# Changing a nanobody at its interface with LolA

The target was the outer membrane lipoprotein carrier protein LolA, from Gammaproteobacteria.

Target sequence: MARRSGWIETGCWLLLWLCVSPVWAGDLAAKLALDQPRQFRYQETRHLALLAKPWRGSGFMIADPDGTLVKLQLLPERLVLIATPEELLYYDPVASERRRLALPSSLPQVQGIVLLQHLLRGDLEAVSREFNLEEQETETGWRLVLTPKRPDSPFRRVILGEDDKGRYLTVEERDGDCSLTRLTPDEAGARLKVRIARLLQQAKGE

Starting nanobody, numbered sequentially along the chain: QVQLQESGGGLVQAGGSLRLSCAASGNTSFLKSMGWYRQAPGKEREFVAAITSIGQKGYADSVKGRFTISRDNAKNTVYLQMNSLKPEDTAVYYCASGNGRYWGQGTQVTVSS

Folding the sequences together gives this model.
Amino acid sequence: MARRSGWIETGCWLLLWLCVSPVWAGDLAAKLALDQPRQFRYQETRHLALLAKPWRGSGFMIADPDGTLVKLQLLPERLVLIATPEELLYYDPVASERRRLALPSSLPQVQGIVLLQHLLRGDLEAVSREFNLEEQETETGWRLVLTPKRPDSPFRRVILGEDDKGRYLTVEERDGDCSLTRLTPDEAGARLKVRIARLLQQAKGE
Amino acid sequence: QVQLQESGGGLVQAGGSLRLSCAASGNTSFLKSMGWYRQAPGKEREFVAAITSIGQKGYADSVKGRFTISRDNAKNTVYLQMNSLKPEDTAVYYCASGNGRYWGQGTQVTVSS
Repeated sequence: MARRSGWIETGCWLLLWLCVSPVWAGDLAAKLALDQPRQFRYQETRHLALLAKPWRGSGFMIADPDGTLVKLQLLPERLVLIATPEELLYYDPVASERRRLALPSSLPQVQGIVLLQHLLRGDLEAVSREFNLEEQETETGWRLVLTPKRPDSPFRRVILGEDDKGRYLTVEERDGDCSLTRLTPDEAGARLKVRIARLLQQAKGE
Repeated sequence: QVQLQESGGGLVQAGGSLRLSCAASGNTSFLKSMGWYRQAPGKEREFVAAITSIGQKGYADSVKGRFTISRDNAKNTVYLQMNSLKPEDTAVYYCASGNGRYWGQGTQVTVSS
């Protein structure tokens, strides 16, 4: 980590304390790491500046150790979003619309799903390249607070945590939108690879 | 700055359909969500529908099942397909983006009974 120096040109460095910003790496990364594909049920509440009432959605997420993330929204309507290490695939079966976008991408609208892709498989080294990480203990659990390193990030702050109700993710965006997602473990194991492959086929239109 | 331009409004009989378009121009790289509001004479502006850049959609209860919002990110354009129109849908329809920072000038939709 780069050493931070105040105005220490006078040789009296004891009067000006340097703040070293170490890259966080600890027991939480091991706790979050995936050894096999895992499926979660999710419930998401979004506060969008354009909406008078909170938007709510629910469905499943599947995280694969190889870096593939599936977000299958079932309510309010079916929507398939898949991030592989190489591309983002979007499929709206109600509108019969498909889109593909290569990764990595600098587009702000892509960065959220890519962040989730890393967080849900516990790849905190990837996260730390773009975010300062701070682990906090809480009365009922823990939280990992992410603040972006770059001033032009679409994020203001992201929190992954666990409390007495389970695992959660909050996202505060620079434009004022925010969300809370509750995650409940659902399935795990190699059969999820087959489900991922099937959903990929649907998103590609094969 | 971002400019929003609505089109597709007009006069239609009850039960009919219209498709509104909203084209965004200018510095659009920060646009995440776009949506539609409407304002009838003598009433407050009310939410109709919104869509995120990744296709998550929200609708007002009064239009669910009748209206469909969609988005073409390559053209920075949002569409509102309005089916089964009712006289109560008569309003000026405004496009909005940037979490309400940018607004179009509106397009009139009139539904006659």

All structures and binding outcomes here were computed, with no affinity measurements behind them.

## The CDR loops

Once G35R in CDR1 and G55D and G58A in CDR2 were introduced, the nanobody was predicted to bind more loosely than the starting sequence, which remained the baseline. Neither version could be placed reliably on LolA, so contacts could not explain the cost of replacing these glycines.

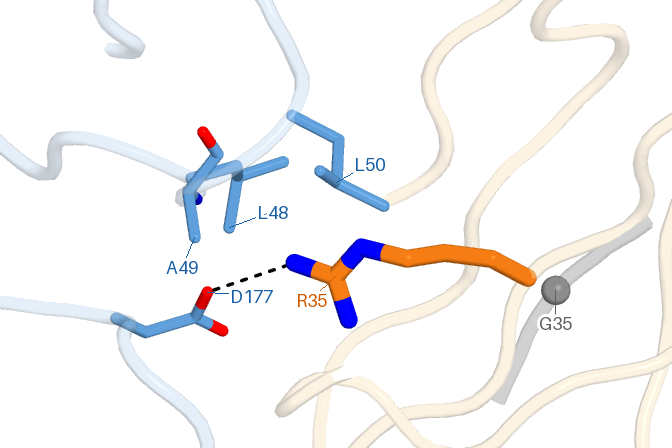
G35R near target L48, A49, L50 and D177, with the old binder laid onto the new pose, the old side chain gray, the new one orange and target residues blue. These views use one predicted model apiece and draw its polar contacts as dashes; only those that persist from model to model count as bonds in the text.

The affinity of a design with M34W in CDR1, K57Y in CDR2 and N99H in CDR3 was estimated to be lower than the baseline's. Its placement was also uncertain, leaving no structural explanation, and the aromatic replacements were dropped.

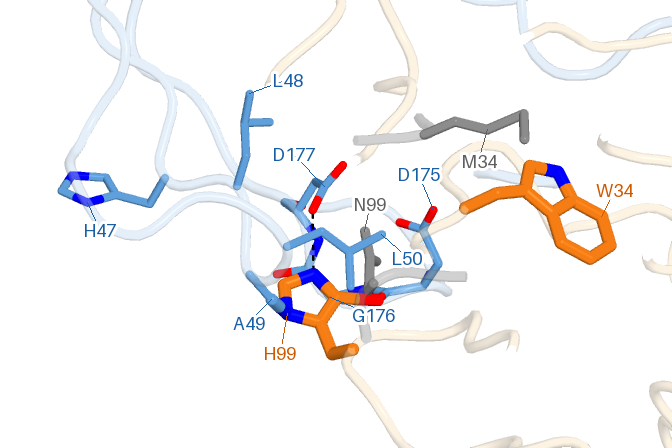
N99H and M34W near target L48, A49, L50, D175 and D177.

Introduced alone into CDR1, S33D improved predicted binding and became the baseline. The complex now had a credible arrangement, with binder D33 hydrogen-bonded to target Q109. That bond may have helped settle the loop, although the new carboxylate also lay near the like-charged target D177.

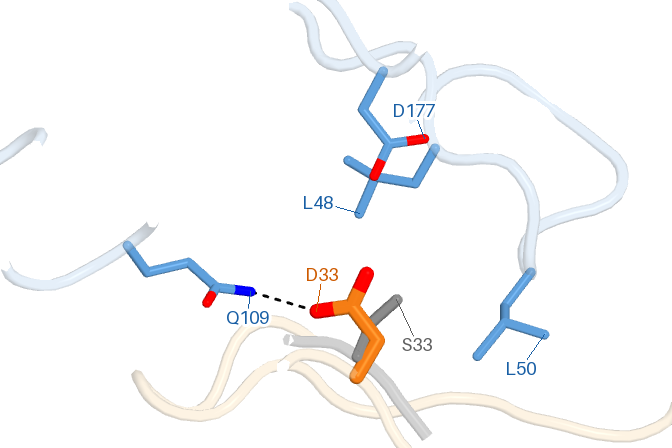
S33D with target L48, L50, Q109 and D177.

## CDR2 and the target surface around L50 and W55

Next, K57R in CDR2 raised predicted binding greatly and was carried forward. The lysine had made a backbone hydrogen bond to target W55 and lain against target E77 in a salt bridge. Arginine kept all this, added a salt bridge to target D92 and rested against target V94. Its broad guanidinium group probably spanned the acidic patch better than the lysine's amine. The gain came even though binder K32, D33 and S53 lost interactions with target Q109.

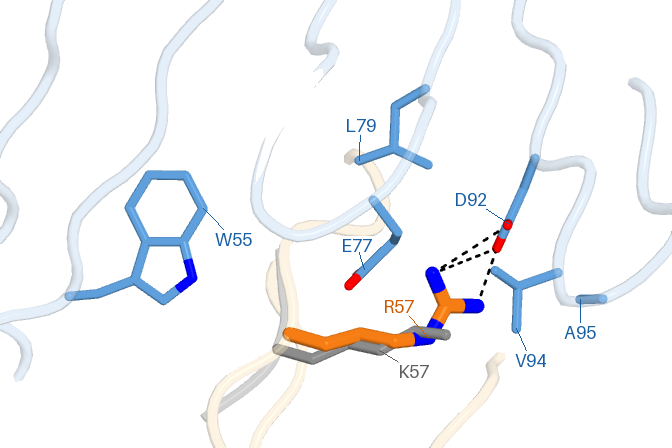
K57R with target W55, E77, D92 and V94.

With Q56F in CDR2 and G100I in CDR3, the nanobody was predicted to bind far more loosely than the baseline. Binder Q56 had hydrogen-bonded to target E44 and R46 and leaned on target W55, while binder G100 only grazed target L50. The new design had no dependable placement. Phenylalanine cannot replace an amide's hydrogen bonds, a plausible cause, though the isoleucine may also have constrained CDR3.

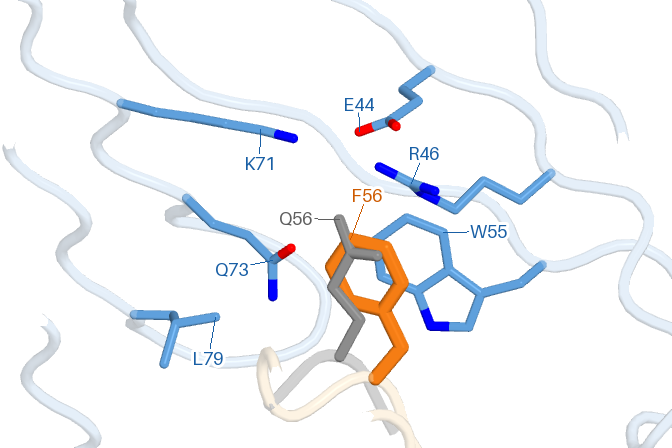
Q56F with target E44, R46, W55 and Q73.

Affinity with S29I in CDR1 and R57N in CDR2 was estimated to be far below the baseline's, and the binding geometry became uncertain. Binder S29 had only brushed target P108. The likelier loss was at binder position 57, where a short, neutral asparagine could not reproduce the salt bridges to target E77 and D92.

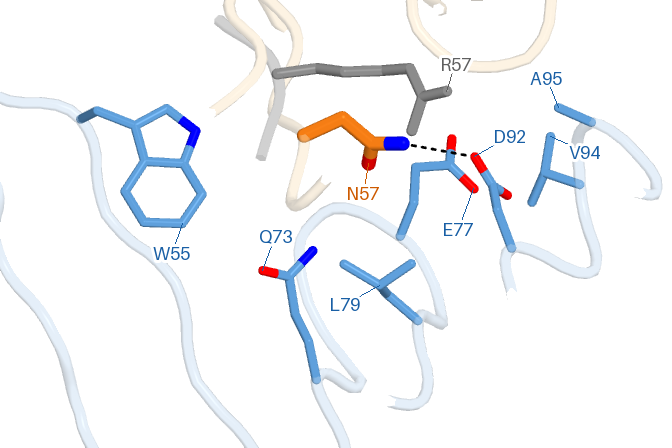
R57N with target W55, E77, D92 and V94.

Placed at the base of CDR3, A96F severely impaired predicted binding. The alanine had scarcely reached target L50, whereas the ring sat against it. However, binder F47 lost contact with target L50 and A52, and binder A50 with target L51. The added bulk seemed to displace existing packing, and new contacts from binder N73 to target E97 and R99 did not compensate.

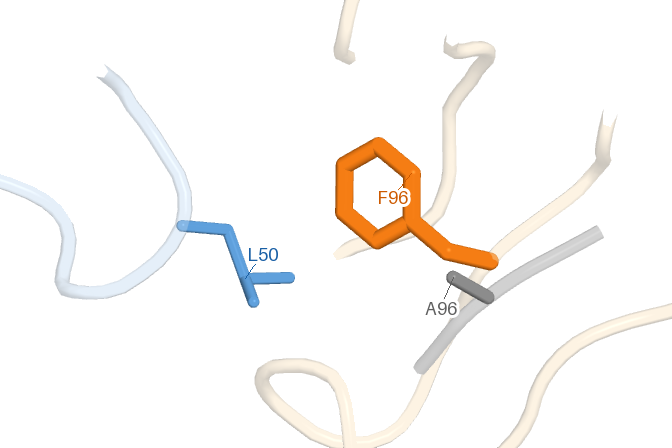
A96F beside target L50.

Back in CDR2, R57F alone lowered predicted binding sharply and left no reliable model of the complex. A large hydrophobic side chain was thus no substitute for arginine, suggesting that charge pairing with target E77 and D92 mattered more than covering target V94.

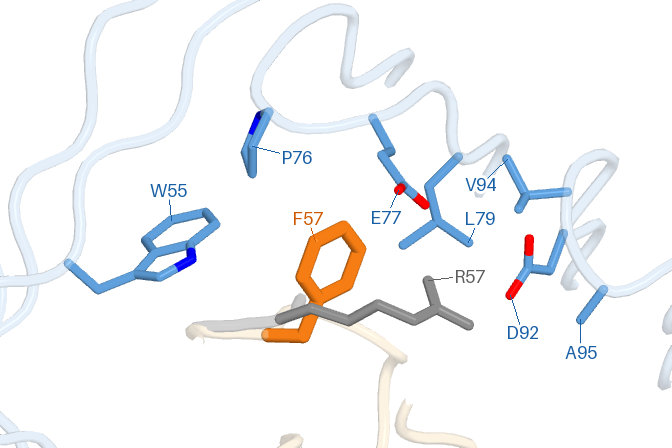
R57F with target W55, E77, D92 and V94.

## CDR1, CDR2 and the region around target Q109

Once S53F and G58A were made in CDR2, the nanobody was predicted to bind more tightly, and both joined the baseline. Binder S53 had contacted target Q109, and the phenylalanine extended this to target R99, which binder N73 also now met. Binder G58 had only skimmed target L51 and W55, whereas the alanine settled against L51 as binder A50 lost that contact. Better packing at either site could explain the gain.

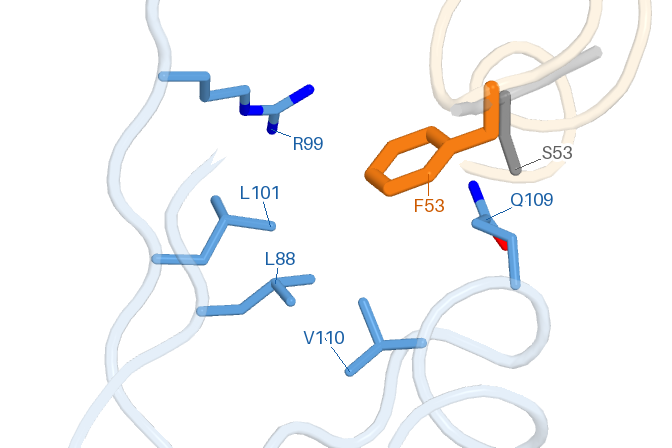
S53F with target L88, R99, Q109 and V110.

The design combining S29R and L31I in CDR1 with I54F in CDR2 had a higher estimated affinity than the baseline and replaced it. Binder S29 had lacked a stable partner, but arginine hydrogen-bonded to target S106, lay along S106 and P108, and made a backbone hydrogen bond to target Q109. Binder I31 kept the leucine's backbone bond to Q109.

Where binder I54 had met only target L81, the phenylalanine reached target L81, L88, Y90 and V110, with a backbone hydrogen bond to Y90. The ring appeared to fill this hydrophobic patch better, though its contribution could not be separated from that of the CDR1 changes. Target R99 also exchanged its contact with binder N73 for a salt bridge to binder D72.

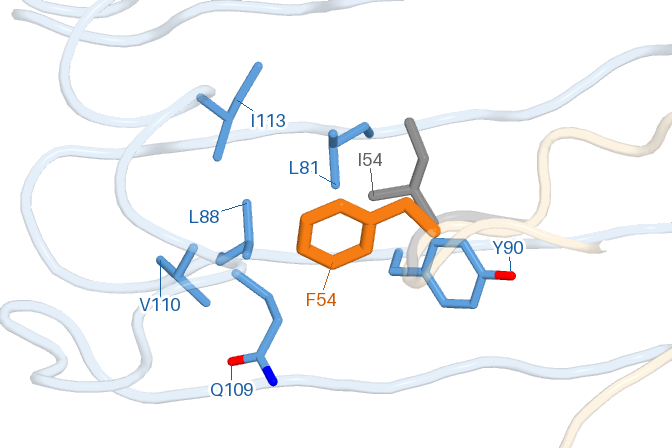
I54F with target L81, L88, Y90 and V110.

Introduced together, G35T in CDR1 and F53N in CDR2 greatly impaired predicted binding. Locally little seemed lost: threonine met target L50 more fully than glycine had, and asparagine still lay against target Q109. But binder R29 and I31 lost their backbone bonds to Q109, binder F30 left target P108, and binder K32 approached the like-charged target R46. A displaced CDR1 was a plausible cause.

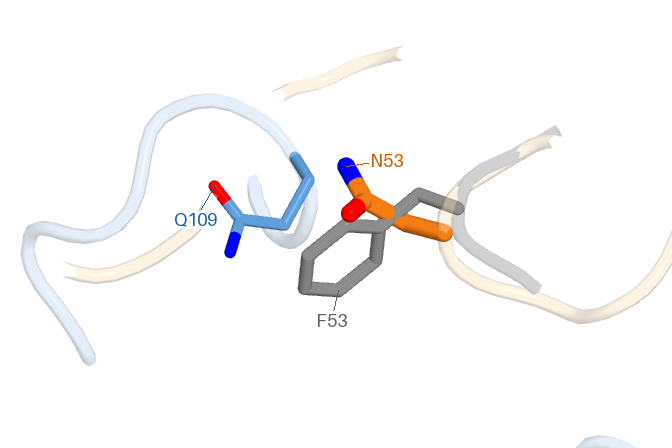
F53N beside target Q109.

## The acidic patches and their neighbours

Here D33E in CDR1 and R57Q in CDR2 lowered predicted binding steeply. The longer glutamate gained a salt bridge to target R46 and contacts with target L48 and L50, while staying near target D177. The glutamine kept only the backbone bond to target W55. Losing the arginine's salt bridges and packing probably outweighed anything gained in CDR1.

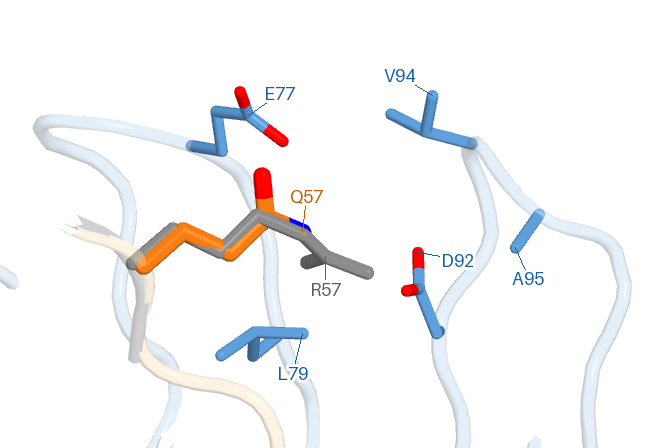
R57Q with target E77, D92 and V94.

With F30L and D33K in CDR1 and F53L in CDR2, the nanobody was expected to bind far more loosely than the baseline. The lysine turned a like-charge encounter into salt bridges with target D175 and D177, and binder L53 still met target Q109. Yet binder L30 lost the ring's contact with target P108, binder R29 and I31 lost their backbone bonds to Q109, and binder Y37 traded its hydrogen bond to the target L50 backbone for packing. Better charge pairing apparently could not offset the loosened CDR1.

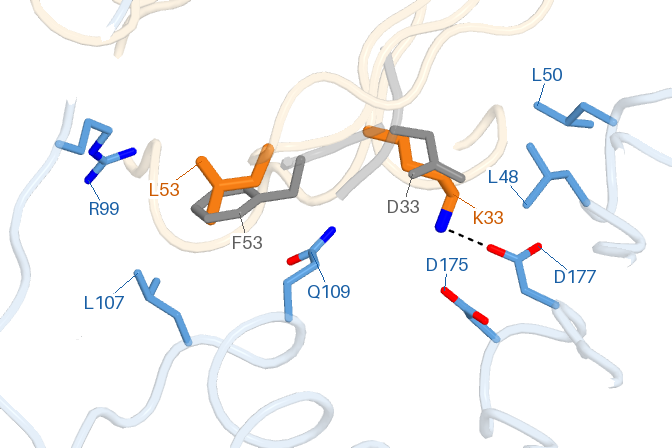
D33K and F53L with target Q109, D175 and D177.

Affinity with G55A and A58G in CDR2 was estimated to be close to that of the baseline, which was retained. Binder A55 rested on target L79, Y90 and D92, which the glycine had only grazed. Binder G58 largely withdrew from target L51, while binder A50 regained it and binder F47 regained target L50. Binder F54 lost target V110, and binder N99 its bond to the target D175 backbone, so gains and losses may have cancelled.

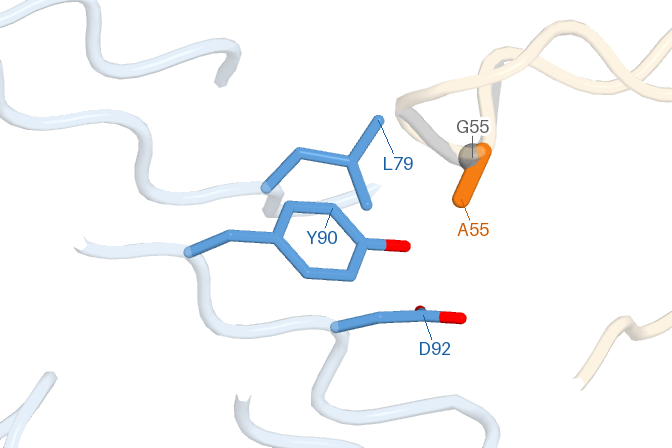
G55A with target L79, Y90 and D92.

Introduced alone, G55F had no appreciable effect on predicted binding and was not kept. The ring also made fuller contact than glycine with target L79, Y90 and D92. There was evidently room for it, but the contacts did not explain why filling that room brought no benefit.

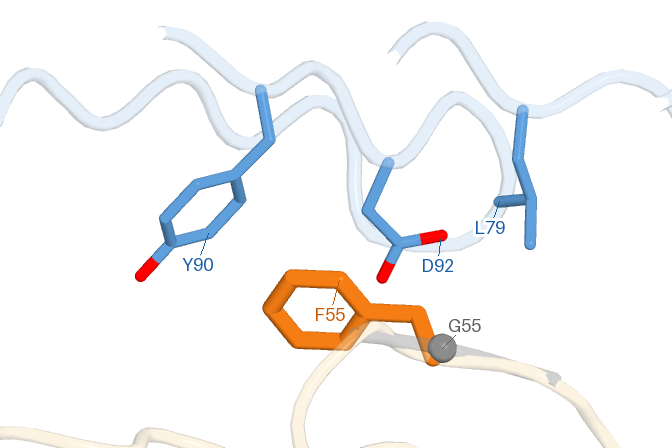
G55F with target L79, Y90 and D92.

Next, G35R in CDR1 with F54I and R57V in CDR2 lowered predicted binding greatly, and the nanobody could no longer be placed with confidence. The design removed both the ring on the hydrophobic patch and the charge facing target E77 and D92, and put a long side chain where glycine had skimmed target L50. Any of these could have contributed.

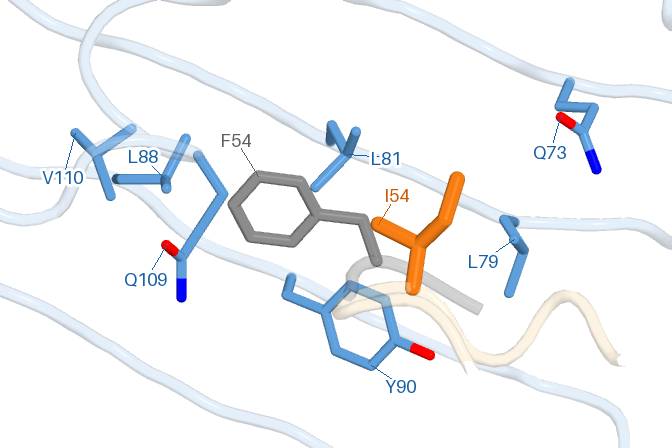
F54I with target L81, L88, Y90 and V110.

Once R57E in CDR2 and N99D in CDR3 were introduced, the nanobody was predicted to bind much more loosely than the baseline. Binder E57 kept the backbone bond to target W55 but lost the salt bridges and faced target E77 with a like charge. Binder N99 had touched target A49 and hydrogen-bonded to target D175 and D177, whereas the aspartate held no lasting contact. Both acidic patches probably repelled the new carboxylates. Binder Q56 also lost its bond to target E44, and binder D72 its salt bridge to target R99.

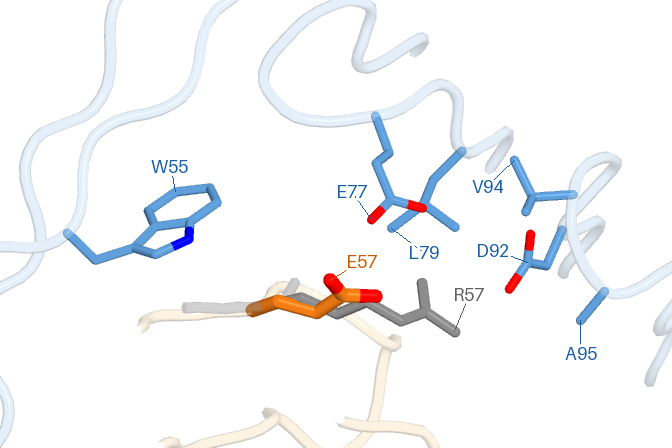
R57E with target W55, E77, D92 and V94.

## The whole interface

The best design carried S29R, L31I, S33D, S53F, I54F, K57R and G58A. It had a confidently modelled interface and was predicted to bind far better than the start.

Final sequence: QVQLQESGGGLVQAGGSLRLSCAASGNTRFIKDMGWYRQAPGKEREFVAAITFFGQRAYADSVKGRFTISRDNAKNTVYLQMNSLKPEDTAVYYCASGNGRYWGQGTQVTVSS

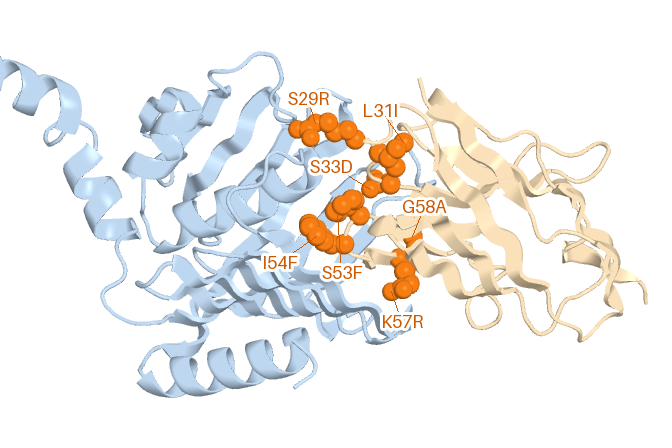
The final complex, with LolA pale blue, the nanobody pale orange and side chains that differ from the start as orange spheres.

The predictions most clearly favored arginine at binder position 57, bridging target E77 and D92. Lysine and phenylalanine were much poorer in direct comparisons, and every combination that removed the arginine fell sharply. On the less direct evidence of combined changes, they favored an aromatic ring at binder 54 against target L81, L88, Y90 and V110, and neutral amides at binder 56, facing target E44, R46 and Q73, and binder 99, facing target D175 and D177.

The favored arrangement also held binder R29, F30, I31 and F53 against the target stretch from S106 to Q109, with the positive binder K32 paired to target E173, D175 and D177. Binder position 55 accepted small or large side chains without predicted gain. The predictions argued against bulk at binder 96 and, less certainly, against bulk at 35 or acids at 57 and 99. Above all, new local contacts were not worth loosening CDR1 from target Q109 or the framework from target L50 to A52.